Redesigning a minibinder for an FkbM family methyltransferase

The target was an FkbM family methyltransferase from Paracoccus amoyensis, or possibly one domain of it.

Target sequence: MGNHTVFLGAILGLQGYAIEQDADTYARLVGNIAANDLTDSVRPINAAVGRDFARASGIGGSAQHNSGTRMIHLDRGGDVQVIPLDSLQLKRLDLLKVDVEGFEVACMKGAAITIMRHKPLIIAEAINRQSFDDLVTCLEPLGYRPTRRYNVTPTYLFEAV

Starting binder: MKSLKDRLRSIRRRSRRLRREGKMPDALADRFDADIDIFARYDTVDDLSMSQQIILLLMEREVRRLEAQ

Predicted starting complex, target first:
């Protein structure tokens, strides 16, 4: 659904959280959850996921508006709340799916305690070699290795070893 | 590494035991049985979709978690 969605879920169906930073994409996410009868299973949150608490701006309303290369930037006056996943104090995490173009490493760094504690399966997109190398460098100290590559957008599965 | 069929057989046996022991909710065990029936139609893990491969791993993880309680 968007390049800025993080899914935090348990195996019990689609139960979890979907965190979307862009307000327009968030509105579509909420609509899709309702249209697919997932309201009791998936809790949407309108926030950006990053390393630390912060404010941000520069997020466009659509992928076309963003030109696919648009990134958020930290901005103390921005209208987007940035939260680290560790702030959610999750008691359980089985799957962390990261689809946040350009913010994948920041997301992992803000989730380091959660990841070390729960050792979820991690699915992350890496659009190029550098992004993949950065993810490996970030996740290997946490005990993870890439175990599968899916050729769509290349998407990688990382598992704790 | 175990074959897809071996992994599915293991999940079914262990989840049914966990259900009898009261450690696995009936609804979860029923979902495992349904997914196992679907996945059993394929020859190898690589024949499964990405989503199906993830579900397989999550089922194995959940069985291990419940057994450790």

All the structures and binding effects described here came from computation, and none was measured.

Round 1. When L58F was introduced, the complex was predicted to be much weaker. In the starting design, L58 sat on the binder's third helix and nestled against the target's I11, D94 and L121. Phenylalanine still reached I11 and D94 but lost L121, and the binder's R61 stopped lying snugly against D94. A flat, rigid ring probably fitted this spot less well than leucine's smaller branched tip. The starting design remained the current lead.

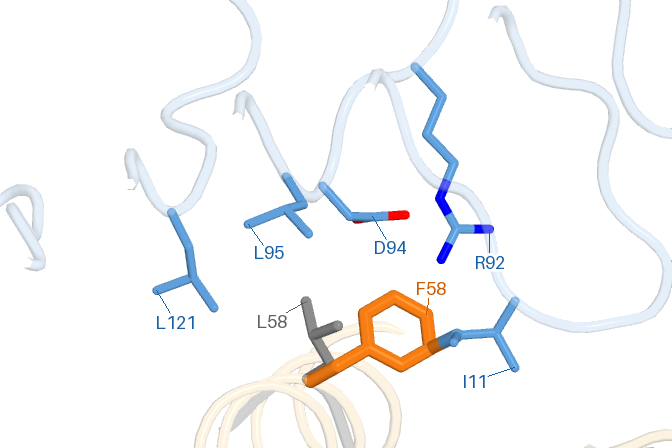
L58F beside target residues I11, R92, D94, L95 and L121, with the old side chain in gray, the new one in orange and the target's residues in blue. In every panel, a dashed line is a polar contact in that particular model; some don't hold up in repeat predictions, and the text doesn't count them.

Round 2. Q53W was assessed, and the binder was predicted to perform like the current lead. Q53, also on the third helix, had hydrogen-bonded to R148 and Y150 on the target's strands. Tryptophan gave up those bonds and leaned against R148, while the binder's L58 picked up the target's L12. The new packing may have offset the lost polar contacts. The swap was not kept.

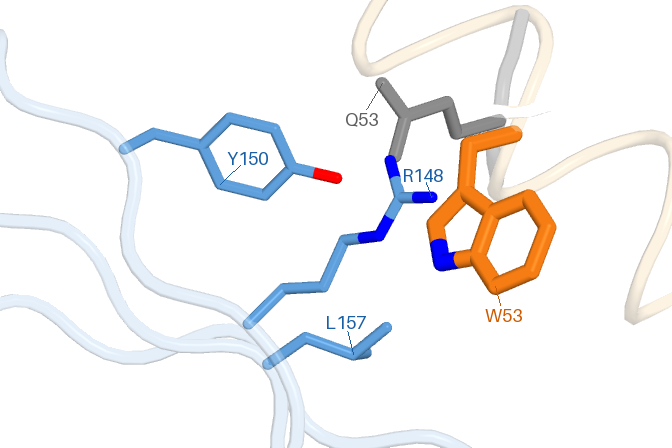
Q53W with the target's R148, Y150 and L157.

Round 3. Next came L28E, which left predicted binding essentially unchanged. L28, on the binder's second helix, only grazed L12 in a target loop, and glutamate made fuller contact with it. A charged side chain can rest its carbon stem on a leucine while its tip stays in water, which may explain the tolerance. L28 stayed.

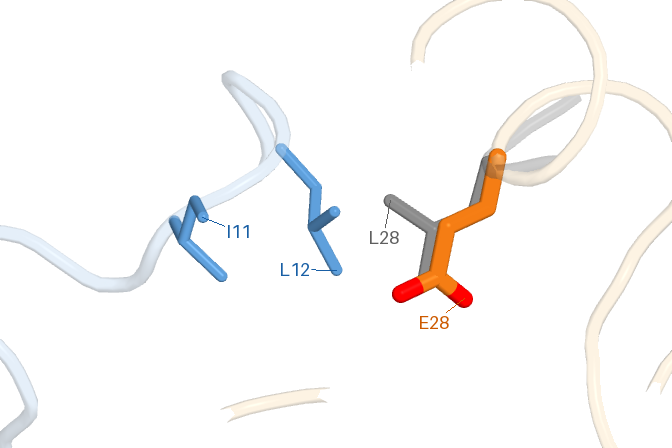
L28E next to the target's I11 and L12.

Round 4. For the R61K variant, modelled binding deteriorated. R61, on the binder's third helix, hydrogen-bonded to the backbone of the target's L93, H118 and K119, and it both lay against D94 and formed a salt bridge with it. Lysine preserved only the salt bridge, and a new contact between binder L58 and target L12 did not make up the difference. Positive charge alone was apparently not enough: arginine's broad guanidinium group can donate hydrogen bonds in several directions within one plane. R61 was retained.

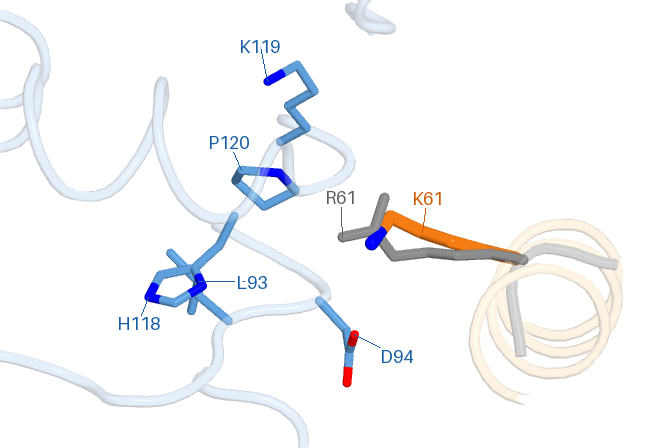
R61K among the target's L93, D94, H118, K119 and P120.

Round 5. With A27G/T44S/V63I, the predicted verdict was no real change. These positions lay on the binder's second helix, in a loop and on its third helix, respectively, and none was in lasting contact with the target before or after. Glycine and branched isoleucine can both make a helix less stable, but the set had no clear net effect and was dropped.

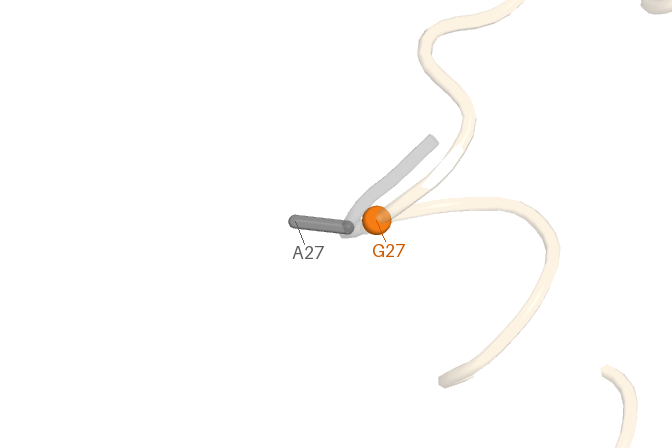
A27G, with no target residue near enough to be drawn.

Round 6. When F32A/D46N/R61E was introduced, the predicted complex was far weaker. The variant could not be placed on the target with any confidence, so its contacts are unknown. The swaps removed a large hydrophobic side chain from the second helix, neutralized the loop residue that had paired with the target's R148, and reversed the charge facing the target's D94. Given round 4, R61E was a natural suspect, but its share could not be separated. All three were discarded.

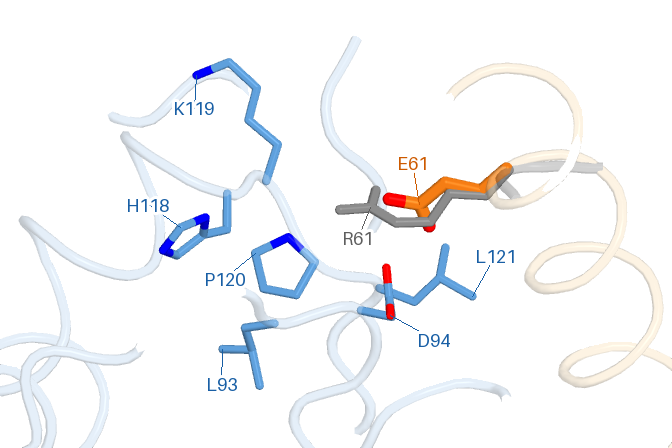
R61E, with the variant overlaid on the earlier design's pose, near the target's L93, D94, H118, K119, P120 and L121.

Round 7. F39I was assessed, and the binder was predicted to outperform the current lead. Neither side chain at this second-helix position made steady contact with the target. Elsewhere, the binder's Q53 settled against the target's Y150, and its L58 gained L12. The smaller residue may have adjusted how the binder's helices sat together, though the contacts do not establish a cause. F39I was carried forward as the current lead.

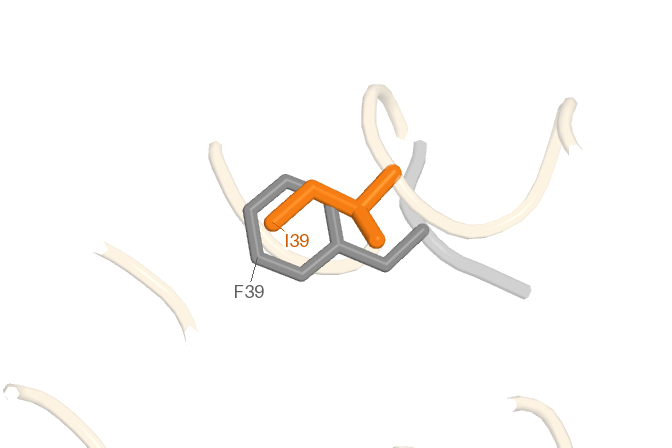
F39I, with no target residue within drawing range.

Round 8. Then came R31I, which hurt predicted binding badly. In the current lead, R31 extended from the second helix to lie against the target's L14. Isoleucine touched L12 instead, and the binder's L58 moved from L12 to I11. A hydrophobic residue might seem a good match for these leucines, but here it came with a rearrangement that may have seated the binder less well. R31 stayed.

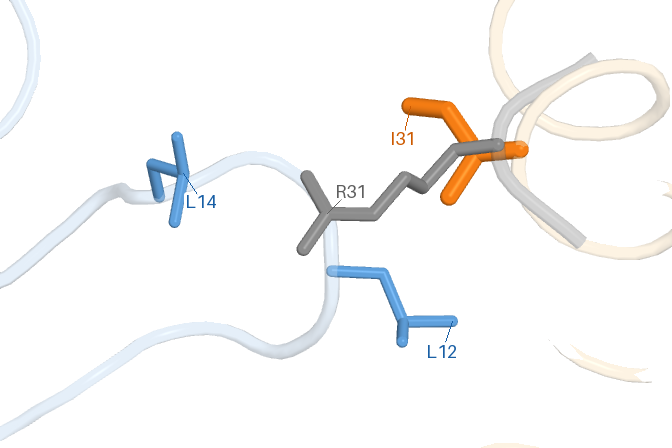
R31I alongside the target's L12 and L14.

Round 9. For the E62Q variant, computed binding deteriorated sharply. E62, on the third helix, formed a salt bridge with the target's R92, despite sitting near the similarly negative D94. Glutamine, almost the same shape but neutral, offered R92 only a hydrogen bond. The binder's R31 also gained L12, and L58 again traded L12 for I11. The attraction to R92 was probably worth more than any relief from repulsion by D94, so the rejected swap argued for an acid here.

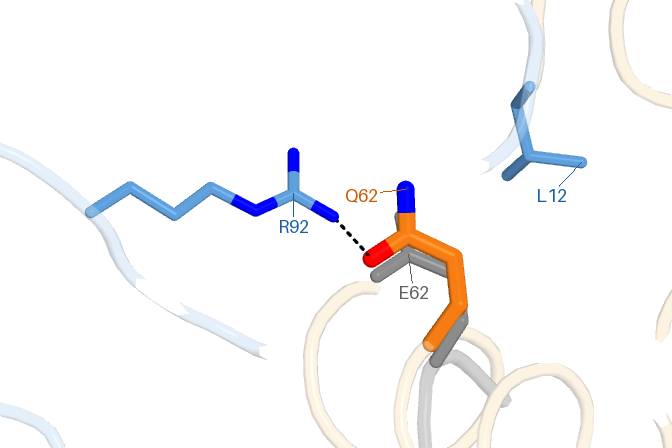
E62Q with the target's L12 and R92.

Round 10. With M50I, the predicted verdict was little or no change. M50, early in the third helix, rested on the target's Y150 and T155. The shorter isoleucine held on to Y150 but no longer reached T155, suggesting that hydrophobic cover for the tyrosine ring was sufficient. The current lead kept its methionine.

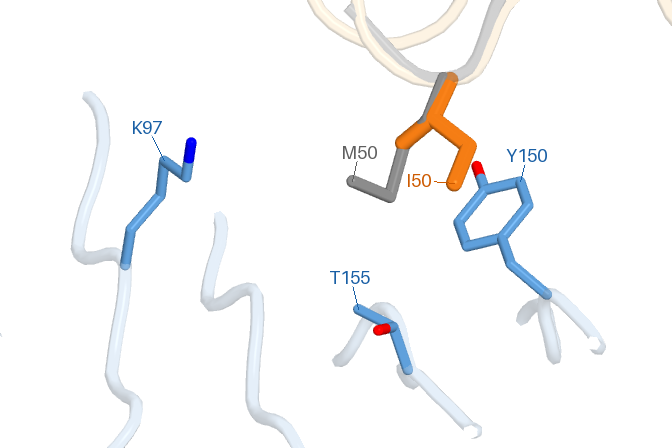
M50I near the target's K97, Y150 and T155.

Round 11. When R61N was introduced, the modelled complex was much weaker. Asparagine lost the backbone hydrogen bonds to the target's L93, H118 and K119 as well as the salt bridge to D94, and merely brushed L121. The binder's E62 gained contact with I11, with no sign of a rescue. Together with the milder loss from lysine, this suggested that the site needed arginine's length, charge and hydrogen-bonding shape all at once. R61 was again retained.

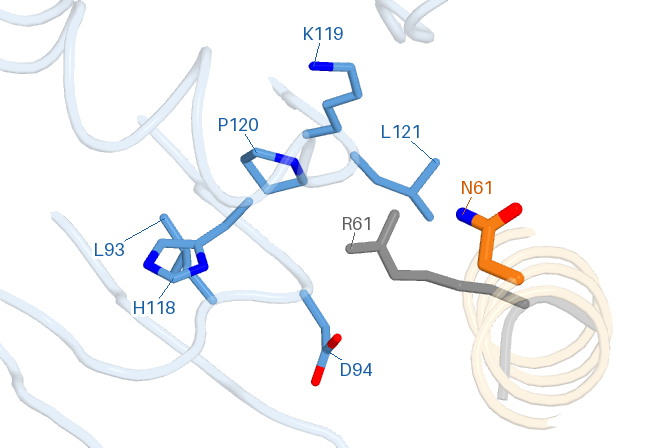
R61N among the target's L93, D94, H118, K119, P120 and L121.

Round 12. A27R/D30N/R31I was assessed, and the binder was predicted to perform much like the current lead. All three swaps lay on the second helix, where positions 27 and 30 stayed clear of the target. This time I31 lay against the target's L14, just as R31 had. The contrast with round 8 suggested that keeping this arrangement mattered more than having arginine itself. The neighboring swaps may have compensated by restoring net positive charge or altering the helix, but neither was tested alone. The set was not adopted.

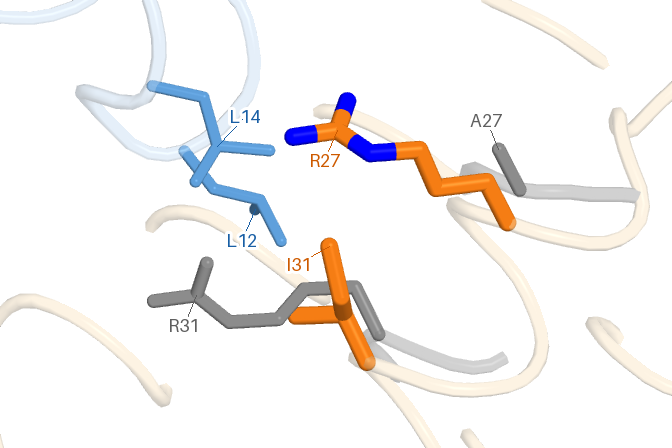
R31I and A27R, shown with the target's L12 and L14.

Round 13. Next was D46Y, which made no real difference to predicted binding. D46, in a binder loop, formed a salt bridge with the target's R148, and tyrosine replaced it with packing against the same residue. Arginine can partner aromatic rings as well as acids, so, as in round 2, one interaction may have stood in for another. D46 remained.

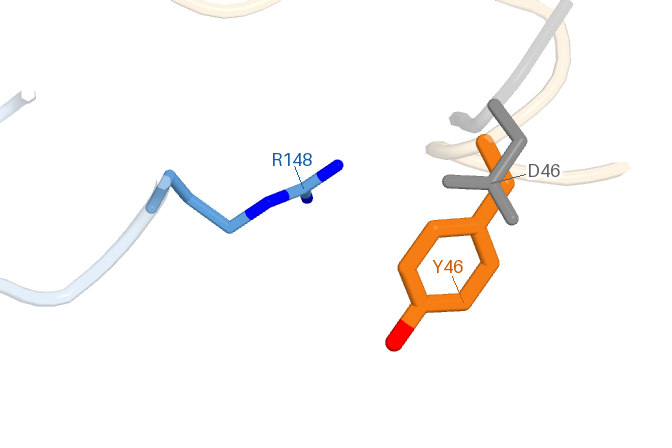
D46Y beside the target's R148.

Round 14. For the D33E/S51E/I55M variant, predicted binding improved. None of the original residues had a steady hold on the target, and neither did the new E33 on the second helix or E51 on the third. M55, however, reached from the third helix to the target's L12, a natural partner for a long, flexible hydrophobic side chain. Glutamate also favors helices more than aspartate or serine does. Either effect could have contributed, so no single swap earned the credit. All three were carried into the current lead.

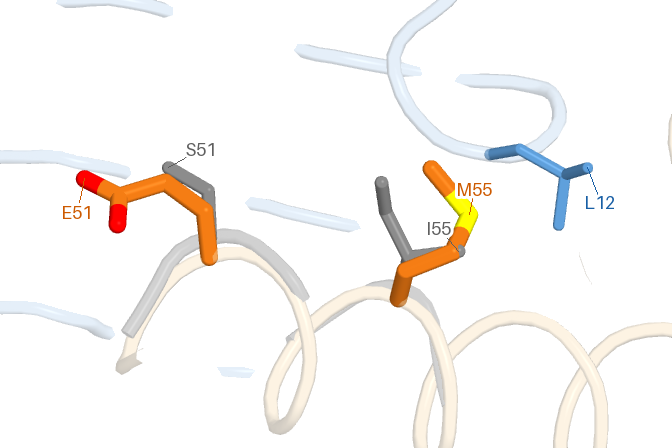
I55M and S51E, shown with the target's L12.

Round 15. With F32Y/I54V/E62D, the predicted verdict was impaired binding. Y32, on the second helix, touched the target's L12 as F32 now did. On the third helix, V54 kept isoleucine's partners, L95 and I123, while D62 kept the salt bridge to R92 and avoided close approach to D94. These contacts did not explain the loss. Shorter side chains or the added hydroxyl may have worsened the fit, but the swaps were not separated, and none was kept.

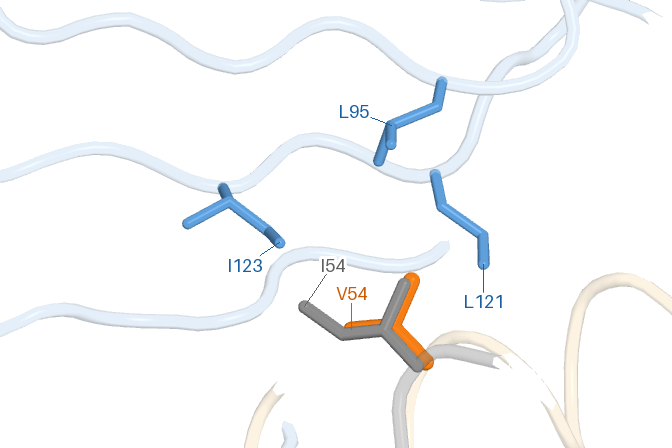
I54V against the target's L95, L121 and I123.

Round 16. When R65K was introduced, the predicted complex was about as tight as before. R65, late in the third helix, lay against the target's R92 despite their shared positive charge. Lysine gave up that packing and formed a salt bridge with D94, but still sat close to R92. The gain and loss may have cancelled, and R65 stayed.

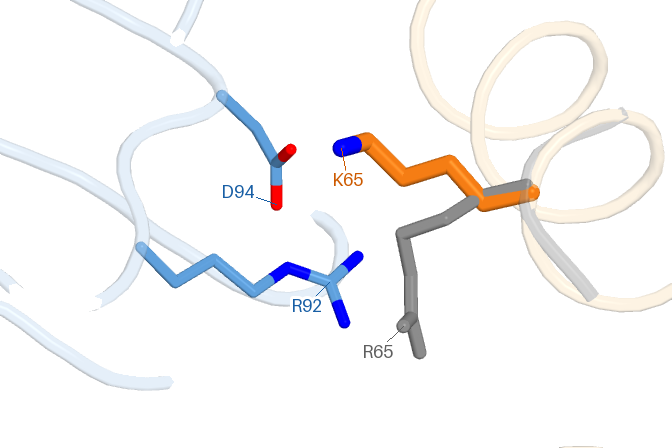
R65K near the target's R92 and D94.

The best design overall came from round 14 and carried D33E/F39I/S51E/I55M. It was predicted to bind far better than the starting design, with a confidently modelled interface.

Final binder: MKSLKDRLRSIRRRSRRLRREGKMPDALADRFEADIDIIARYDTVDDLSMEQQIMLLLMEREVRRLEAQ

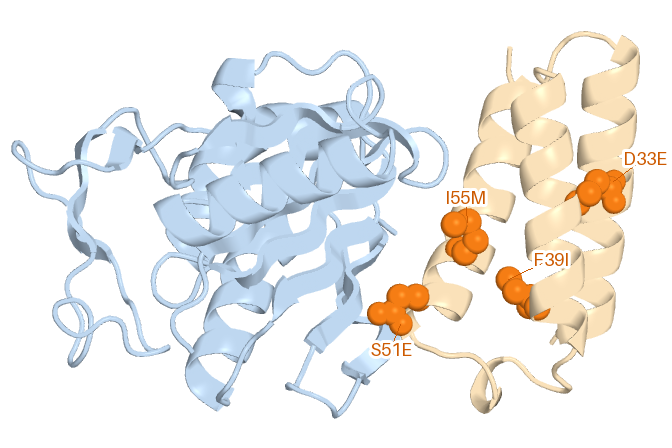
The whole final complex, with the target in pale blue, the binder in pale orange and the side chains that differ from the start as orange spheres.

For this target, the predictions favor an interface carried mainly by the binder's third helix. They favor arginine at 61, joining the target's D94 to the backbone of L93, H118 and K119, and an acid at 62 facing R92, with glutamate the best-supported choice. Beside these, binder residues I54, L57 and L58 supply aliphatic side chains for the target's hydrophobic strand residues L95, L121 and I123.

The best model also surrounds the target's L12 with the binder's hydrophobic L28, F32, M55, L58 and M59, while R31 rests on L14. Toward Y150, it uses hydrophobic M50 and hydrogen-bonding Q53. Binder positions 28, 46, 50, 53 and 65 each tolerated the alternative tried, and isoleucine was favored over phenylalanine at 39 even without touching the target.

The predictions argue against phenylalanine at 58, replacing arginine at 61 even with lysine, neutralizing 62, and introducing R31I on its own or F32Y/I54V/E62D as a set.